# Mutating a nanobody against a PASTA domain protein

A loop phenylalanine, flanked in sequence by a glycine and an aspartate, was the landmark of this site on a PASTA domain-containing protein from Haloechinothrix.

Target: MSGQLPEITEVPDVVGFDAREACAIVRSAGLVPYGPDYTAEPESGVVMAQAPIANAGAECGAAVFLWAARGGHAHEPGPPEKDPGKTLEPA

Starting nanobody: QLQLVESGGGLVQAGGSMRLSCAASGFSDILSMGWHRQAPGKQRELVAKIGSTVALYDDSVKGRFTISRDNTKNTVYLQMNSLKVEDTAVYYCAARAAEGGILADYWGQGTQVTVSS

Computed backbone of the complex, before any changes:
């Protein structure tokens, strides 16, 4: 890896995803998710903002910072989602 | 008024295809949209969701279902191919939006998909 040209990827747009989903998407793009100022990645809430912006170029292994917030109640909520234990994958 | 309206459900034979649509009206700031389903006697489960461009799928539908979003119409689609009897469920459209500065999830009324053998 070191002696080669750096690999470049695009920062995914993860605004609107749950924090855990967003972190998984960021990792699958070859990047490293964090909370603000290199704090631990968010594990709950909905991502409301990210840095760098979506579609920016980044070297593989670069940081993506995520700001997550707790959302309000859904209208007419159904039963809770199952916890399937499955890994979600980007399309 | 904020509204999600599903369409496209119905009866289909196993191995067949079906396309669901969900039109969102009255929303100004939809962050993500998706499809969930609930089979008889089971809990509602995520099928697929899409942000502005990135999609996620439940493992049970990968390679068979495709979610897409029309940026100009606030409409989300679910193309379902190679349908199986176990895909039989009520399919619900969901939208995650920050309307009036309040982040919340919104749900449609659901559309029945029945896959016969």
């Amino acid at each position: 890896m070191s002696g080669q040209l750096p690999e470049i990827t695009e920062v995914p747009d993860v605004v609107g995803f749950d924090a855990r989903e967003a972190c998984a998407i960021v990792r699958s793009a070859g990047l490293v998710p964090y909370g603000p100022d290199y704090t631990a990645e968010p594990e709950s809430g909905v991502v409301m903002a990210q840095a760098p912006i979506a579609n920016a170029g980044a070297e593989c292994g670069a940081a993506v910072f995520l700001w997550a917030a707790r959302g309000g109640h859904a209208h007419e909520p159904g039963p809770p989602e199952k916890d399937p234990g499955k890994t979600l994958e980007p399309a | 008024q904020l509204q999600l309206v599903e369409s496209g459900g119905g009866l289909v034979q196993a191995g067949g295809s079906m396309r669901l649509s969900c039109a969102a009206s009255g929303f100004s700031d939809i962050l993500s949209m998706g499809w969930h389903r609930q089979a008889p006697g089971k809990q509602r489960e995520l099928v697929a969701k899409i942000g502005s461009t990135v999609a996620l799928y439940d493992d049970s539908v990968k390679g068979r279902f495709t979610i897409s979003r029309d940026n100009t119409k606030n409409t989300v689609y679910l193309q379902m191919n190679s349908l199986k009897v176990e895909d039989t469920a009520v399919y619900y459209c969901a939208a995650r939006a920050a309307e009036g500065g309040i982040l919340a999830d919104y749900w449609g009324q659901g559309t029945q998909v029945t896959v016969s053998s």

All structures and binding effects were a model's predictions, not measurements. Numbering ran sequentially along each chain, without an antibody scheme.

Initially, the binder's CDR2 covered target Phe17, while CDR1 and CDR3 met target Gly16 and Met48. Each step mutated the binder and was compared with the template, the best design so far. Only improvements were carried forward.

## Step 1: Ser32 to Val

With Ser32 changed to Val, binding was predicted to weaken. The CDR1 serine had hydrogen-bonded to the backbone of target Gly16. Valine lacks a hydroxyl, but the variant could not be placed reliably, leaving the cause uncertain.

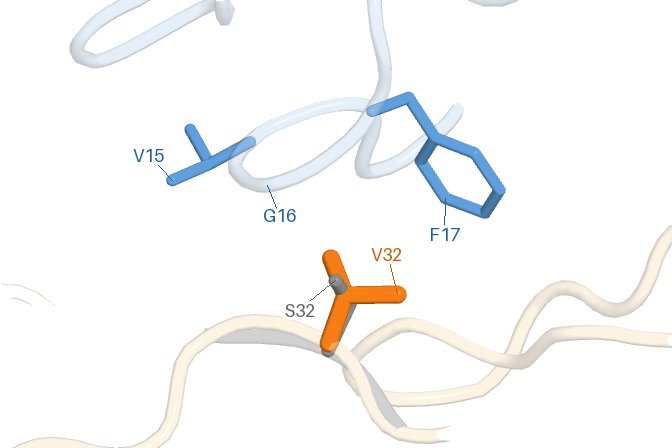
Ser32 (gray) to Val (orange), overlaid on the template's pose, with target Val15, Gly16 and Phe17 (blue). Each close-up shows one of several predicted models, with close polar atoms joined by dashes; the text goes by what most predictions agree on, which may be fewer bonds.

## Step 2: Ser52 to Arg, Arg96 to Lys

Applied to the template, these mutations favored predicted binding and were kept. In CDR2, Arg52 lay against target Asp13, replacing serine's hydrogen bond. In CDR3, Lys96 still touched target Val46 but lost arginine's bonds to target Gly16 and Asp18. Positive charge near Asp13 may have helped, although the binder moved and neither mutation was isolated.

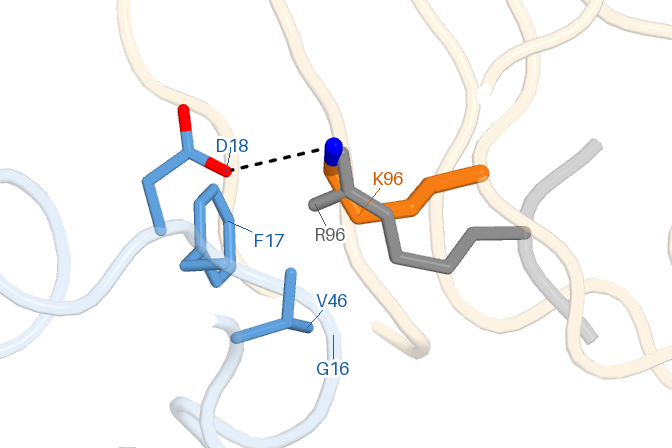
Arg96 to Lys, with target Gly16, Asp18 and Val46.

## Step 3: Leu31 to Trp, Lys49 to Leu, Arg52 to Val

Against this target, the trio was computed to be strongly unfavorable, and no dependable pose emerged. It enlarged the CDR1 leucine touching target Met48 and removed two positive charges facing target Asp13, Asp18 and Glu21. Crowding or lost attraction could have been responsible.

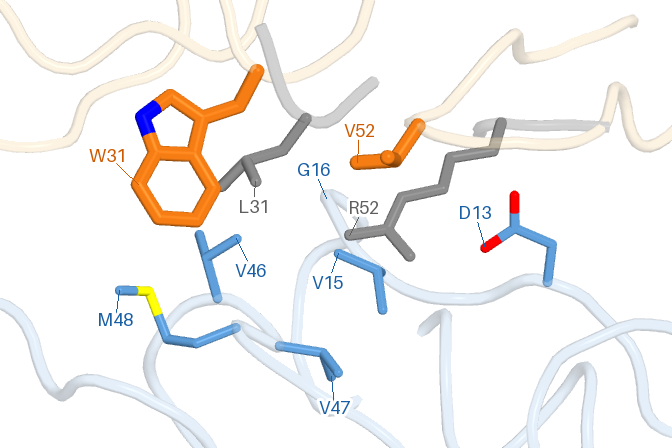
Leu31 to Trp and Arg52 to Val, with target Asp13 and Met48.

## Step 4: Leu31 to Ser, Arg52 to Asn

Taken together, these mutations appeared to disfavor modelled binding greatly, leaving the placement unresolved. Serine presumably offered target Met48 less hydrophobic surface, while asparagine offered target Asp13 no opposite charge.

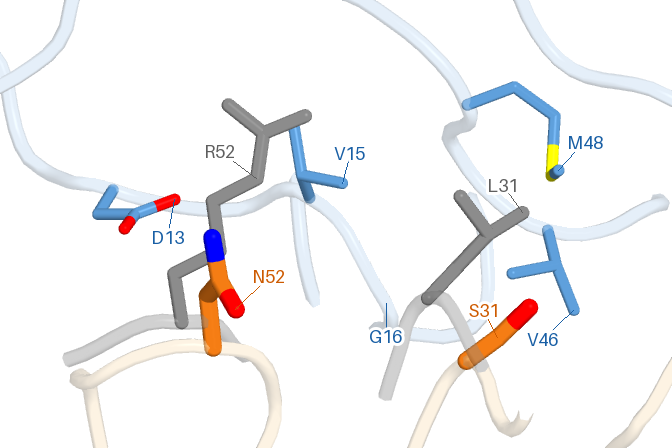
Leu31 to Ser and Arg52 to Asn, with target Asp13 and Met48.

## Step 5: Leu56 to Phe, Asp105 to Glu, Tyr106 to Leu

Compared with the template, this variant was predicted to bind worse. In CDR2, Phe56 kept leucine's partners, target Phe17, Glu21 and Ile25. In CDR3, Asp105 had sat near the like-charged target Glu76, and Tyr106 had lacked a steady partner; both replacements only grazed target His75. As the binder moved, its Leu31 reached target Gly16, but its Leu103 lost a backbone hydrogen bond to target Gly72, a possible cost.

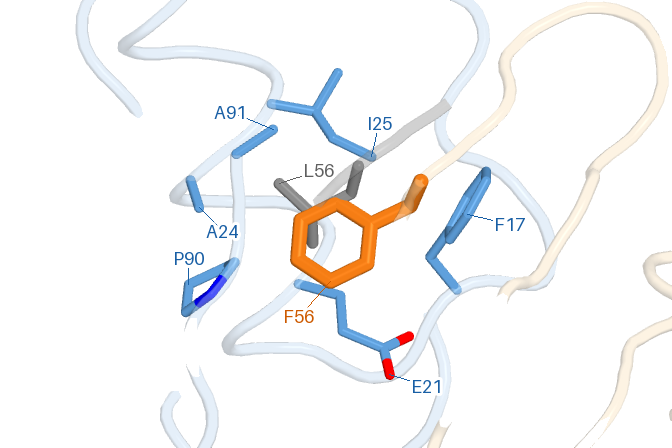
Leu56 to Phe, with target Phe17, Glu21 and Ile25.

## Step 6: Leu31 to Val, Gly51 to Ser

Once these mutations were made, the binder was expected to hold far more loosely, and its position became uncertain. Valine may have fallen short of target Met48. Alternatively, serine may have crowded CDR2, where Gly51 had skimmed target Val15 and Phe17.

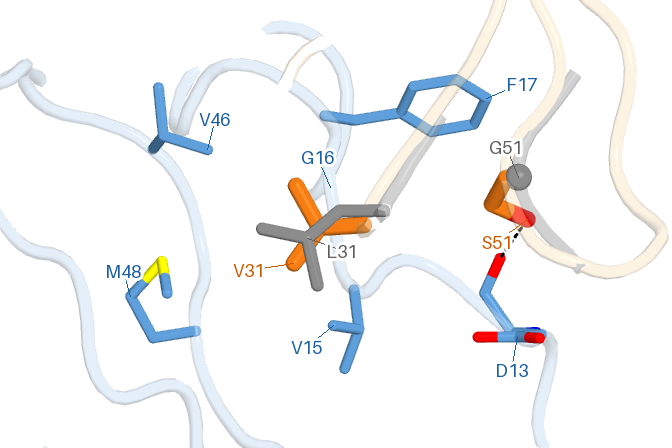
Leu31 to Val and Gly51 to Ser, with target Val15, Phe17 and Met48.

## Step 7: Leu31 to Ile, Ser32 to Tyr

With both CDR1 mutations applied, predicted binding weakened sharply, and no trustworthy complex resulted. Tyrosine may have been too large for serine's place against target Gly16, or isoleucine's branching may have suited target Met48 poorly.

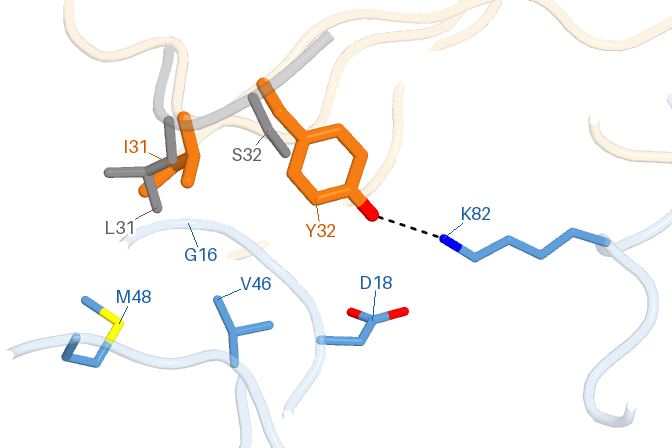
Leu31 to Ile and Ser32 to Tyr, with target Gly16, Asp18 and Met48.

## Step 8: Ser32 to Val

Applied to the current template, Ser32 to Val favored predicted binding and was kept. Valine gave up the hydrogen bond but stayed against target Gly16, which binder Leu31 also reached in the adjusted pose. The same mutation had hurt in step 1, before Arg52 and Lys96 were present, so its value evidently depended on the surrounding sequence.

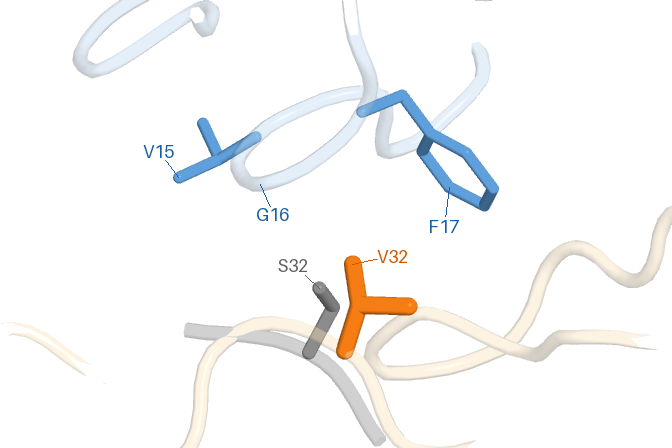
Ser32 to Val, with target Val15, Gly16 and Phe17.

## Step 9: Leu103 to Gln, Asp105 to Asn

This CDR3 pair was computed to be unfavorable. Leu103 had touched target Val46 and Met48, whereas glutamine kept only Val46. In the altered pose, Asn105 met target Glu89 and binder Lys96 formed a salt bridge with target Asp18. Losing Met48 may have outweighed these gains.

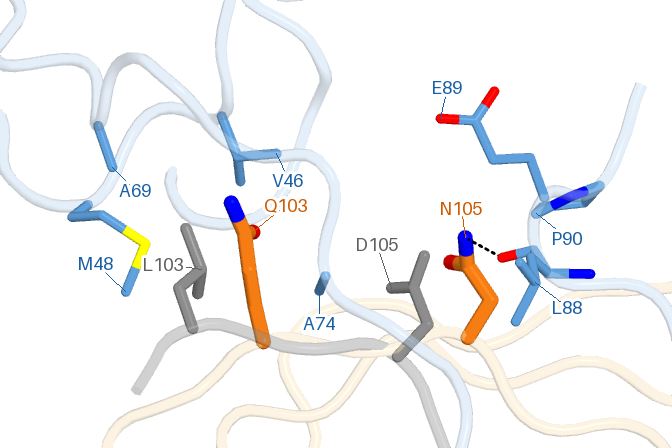
Leu103 to Gln and Asp105 to Asn, with target Val46, Met48 and Glu89.

## Step 10: Lys49 to Thr, Arg52 to Asn

Together, these mutations appeared to disfavor modelled binding heavily, and the binder found no convincing placement. Lys49 had rested on target Phe17 and formed a salt bridge with target Glu21, while Arg52 had met target Asp13. Neutral replacements probably matched this acidic surface poorly.

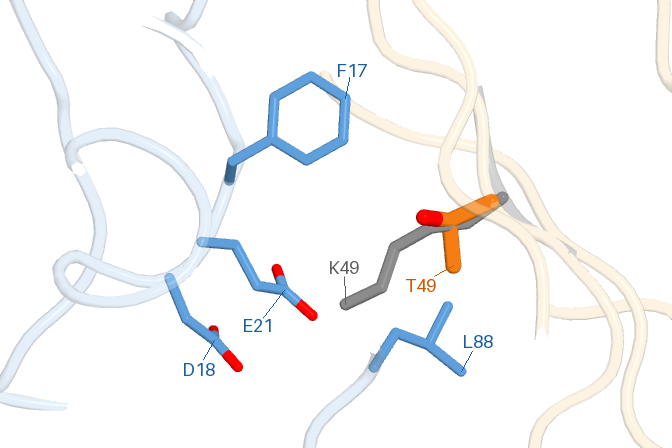
Lys49 to Thr, overlaid on the template's pose, with target Phe17, Asp18 and Glu21.

## Step 11: Lys96 to Arg, Ile102 to Gln, Leu103 to Asn

Relative to the template, this variant was predicted to bind better, and it became the new template. Arg96, with its forked guanidinium group, regained the hydrogen bond to target Gly16 and the salt bridge with target Asp18. Asn103 preserved contact with target Val46 and Met48 while hydrogen-bonding to the backbones of target Arg70 and Gly72. Gln102 merely brushed Met48, where isoleucine had made no lasting contact.

The binder also resettled, bringing its Asp105 backbone and Tyr106 against target His75. No single mutation could take the credit.

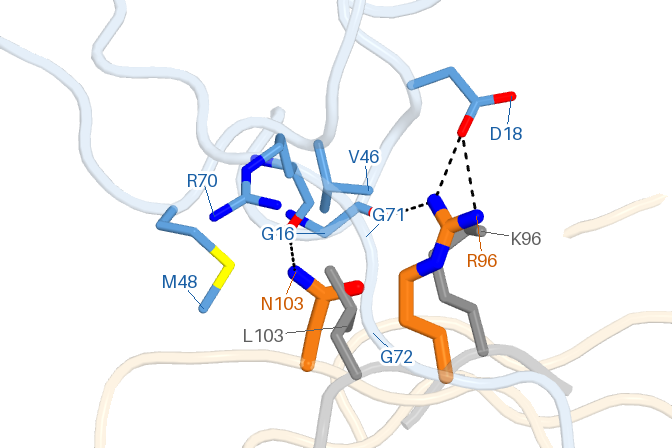
Leu103 to Asn and Lys96 to Arg, with target Gly16, Asp18, Met48, Arg70 and Gly72.

## Step 12: Val54 to Asn

Once Val54 became Asn, the binder was expected to hold more loosely. This CDR2 position kept target Phe17 and Ile25 and added a hydrogen bond to the backbone of target Asp13, while movement brought binder Arg44 and Tyr92 against target Pro79. Burying a polar amide beside hydrophobic residues may have cost more than those contacts returned.

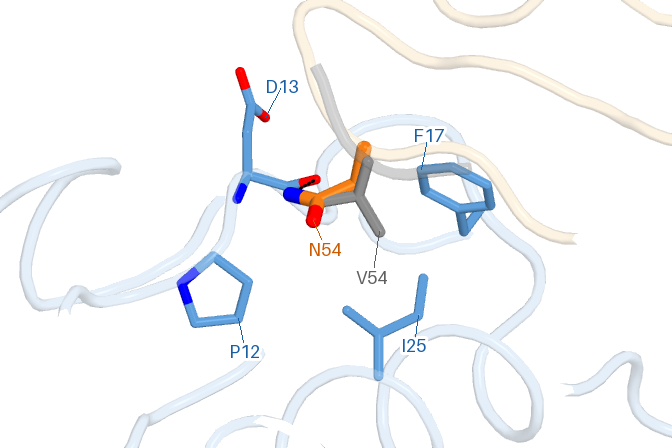
Val54 to Asn, with target Asp13, Phe17 and Ile25.

## Step 13: Val54 to Ile

With Val54 changed to Ile, predicted binding stayed about the same, so valine remained. Isoleucine kept target Phe17 and Ile25 and reached target Pro12, and binder Lys49 gained a salt bridge with target Asp18. Hydrophobic character seemed to matter more here than extra reach.

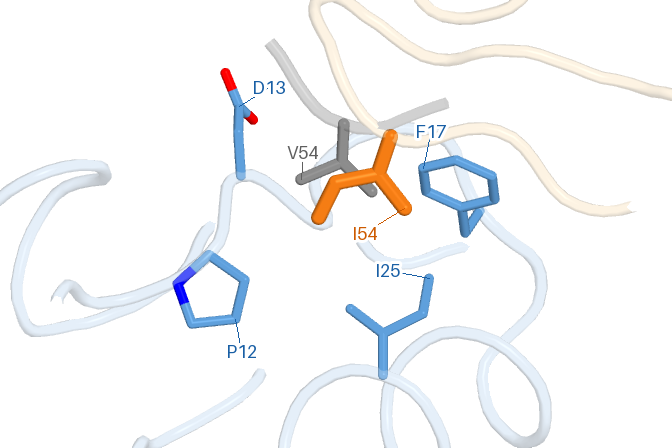
Val54 to Ile, with target Pro12, Phe17 and Ile25.

## Step 14: Arg96 to Tyr, Tyr106 to Thr

Applied to the template, this pair strongly disfavored predicted binding. Tyr96 lost arginine's hold on target Gly16, Asp18 and Val46, and Thr106 lost target His75. The disruption spread as the binder moved: its Leu31 and Asn103 left target Met48, and its Lys49 left target Phe17. One or both replaced residues probably steadied the wider interface.

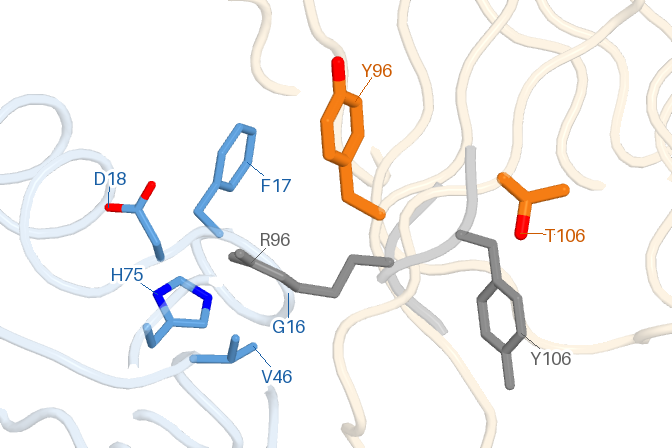
Arg96 to Tyr and Tyr106 to Thr, with target Gly16, Asp18, Val46 and His75.

## Step 15: Leu56 to Arg, Ala104 to Arg

Against this target, the two arginines were computed to be unfavorable. Arg56 gained a salt bridge with target Glu21 but lost target Phe17. In CDR3, Arg104 made only glancing contact, as alanine had. In the new pose, binder Trp107 reached target Leu88, but binder Val32 left Phe17 and binder Lys49 lost its packing against Glu21. Added charge apparently did not repay the lost packing.

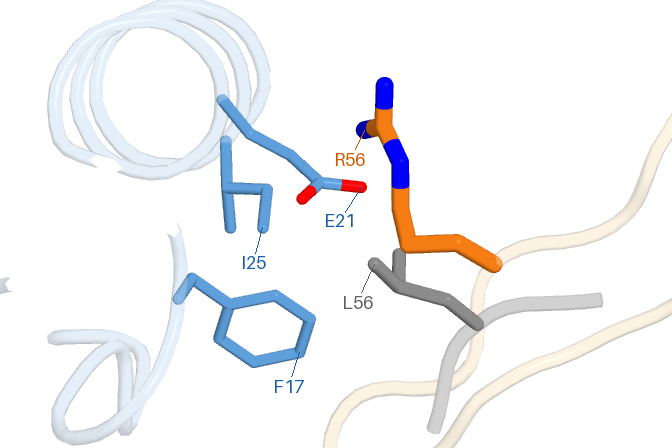
Leu56 to Arg, with target Phe17, Glu21 and Ile25.

## Step 16: Gly51 to Tyr, Val54 to Thr

Taken together, these mutations appeared to disfavor modelled binding severely, with no reliable arrangement found. Tyrosine may have overfilled glycine's space beside target Phe17, while threonine would have brought a hydroxyl to valine's hydrophobic contact with target Phe17 and Ile25.

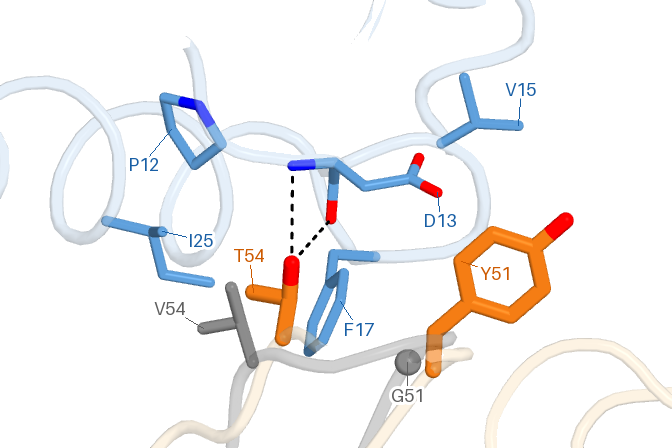
Val54 to Thr and Gly51 to Tyr, with target Val15, Phe17 and Ile25.

## What the predictions favored

The best design came from step 11 and was predicted to bind far better than the start, with a confidently modelled interface. It carried Ser32 to Val, Ser52 to Arg, Ile102 to Gln and Leu103 to Asn, with position 96 back at arginine.

Final nanobody: QLQLVESGGGLVQAGGSMRLSCAASGFSDILVMGWHRQAPGKQRELVAKIGRTVALYDDSVKGRFTISRDNTKNTVYLQMNSLKVEDTAVYYCAARAAEGGQNADYWGQGTQVTVSS

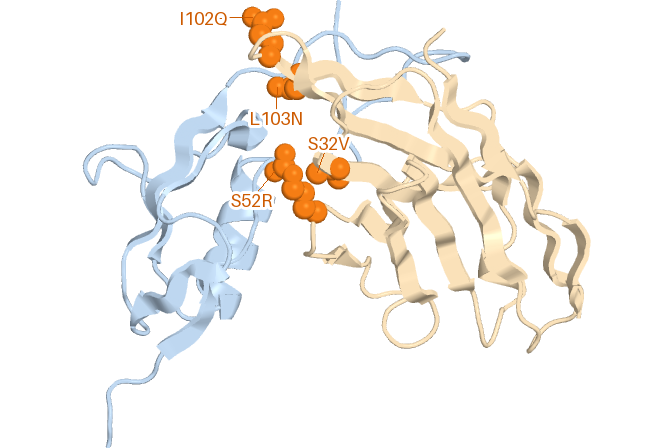
The final complex, with the target pale blue, the binder pale orange and side chains differing from the start as orange spheres.

The predictions favored hydrophobic cover for target Phe17 from binder Val32, Leu56 and Val or Ile at 54, with binder Leu31 against target Met48. Around that patch they favored positive side chains, with binder Lys49, Arg52 and Arg96 paired with target Glu21, Asp13 and Asp18, respectively. Binder Asn103 combined packing with hydrogen bonds to the target backbone, and binder residues 105 to 107 held target His75.

The predictions argued against removing those positive charges, putting polar residues at 54, or trading Phe17 contact for charge. Variants that replaced Leu31 or enlarged Gly51 also fared much worse, although these mutations always came with others, so their individual costs remained unknown.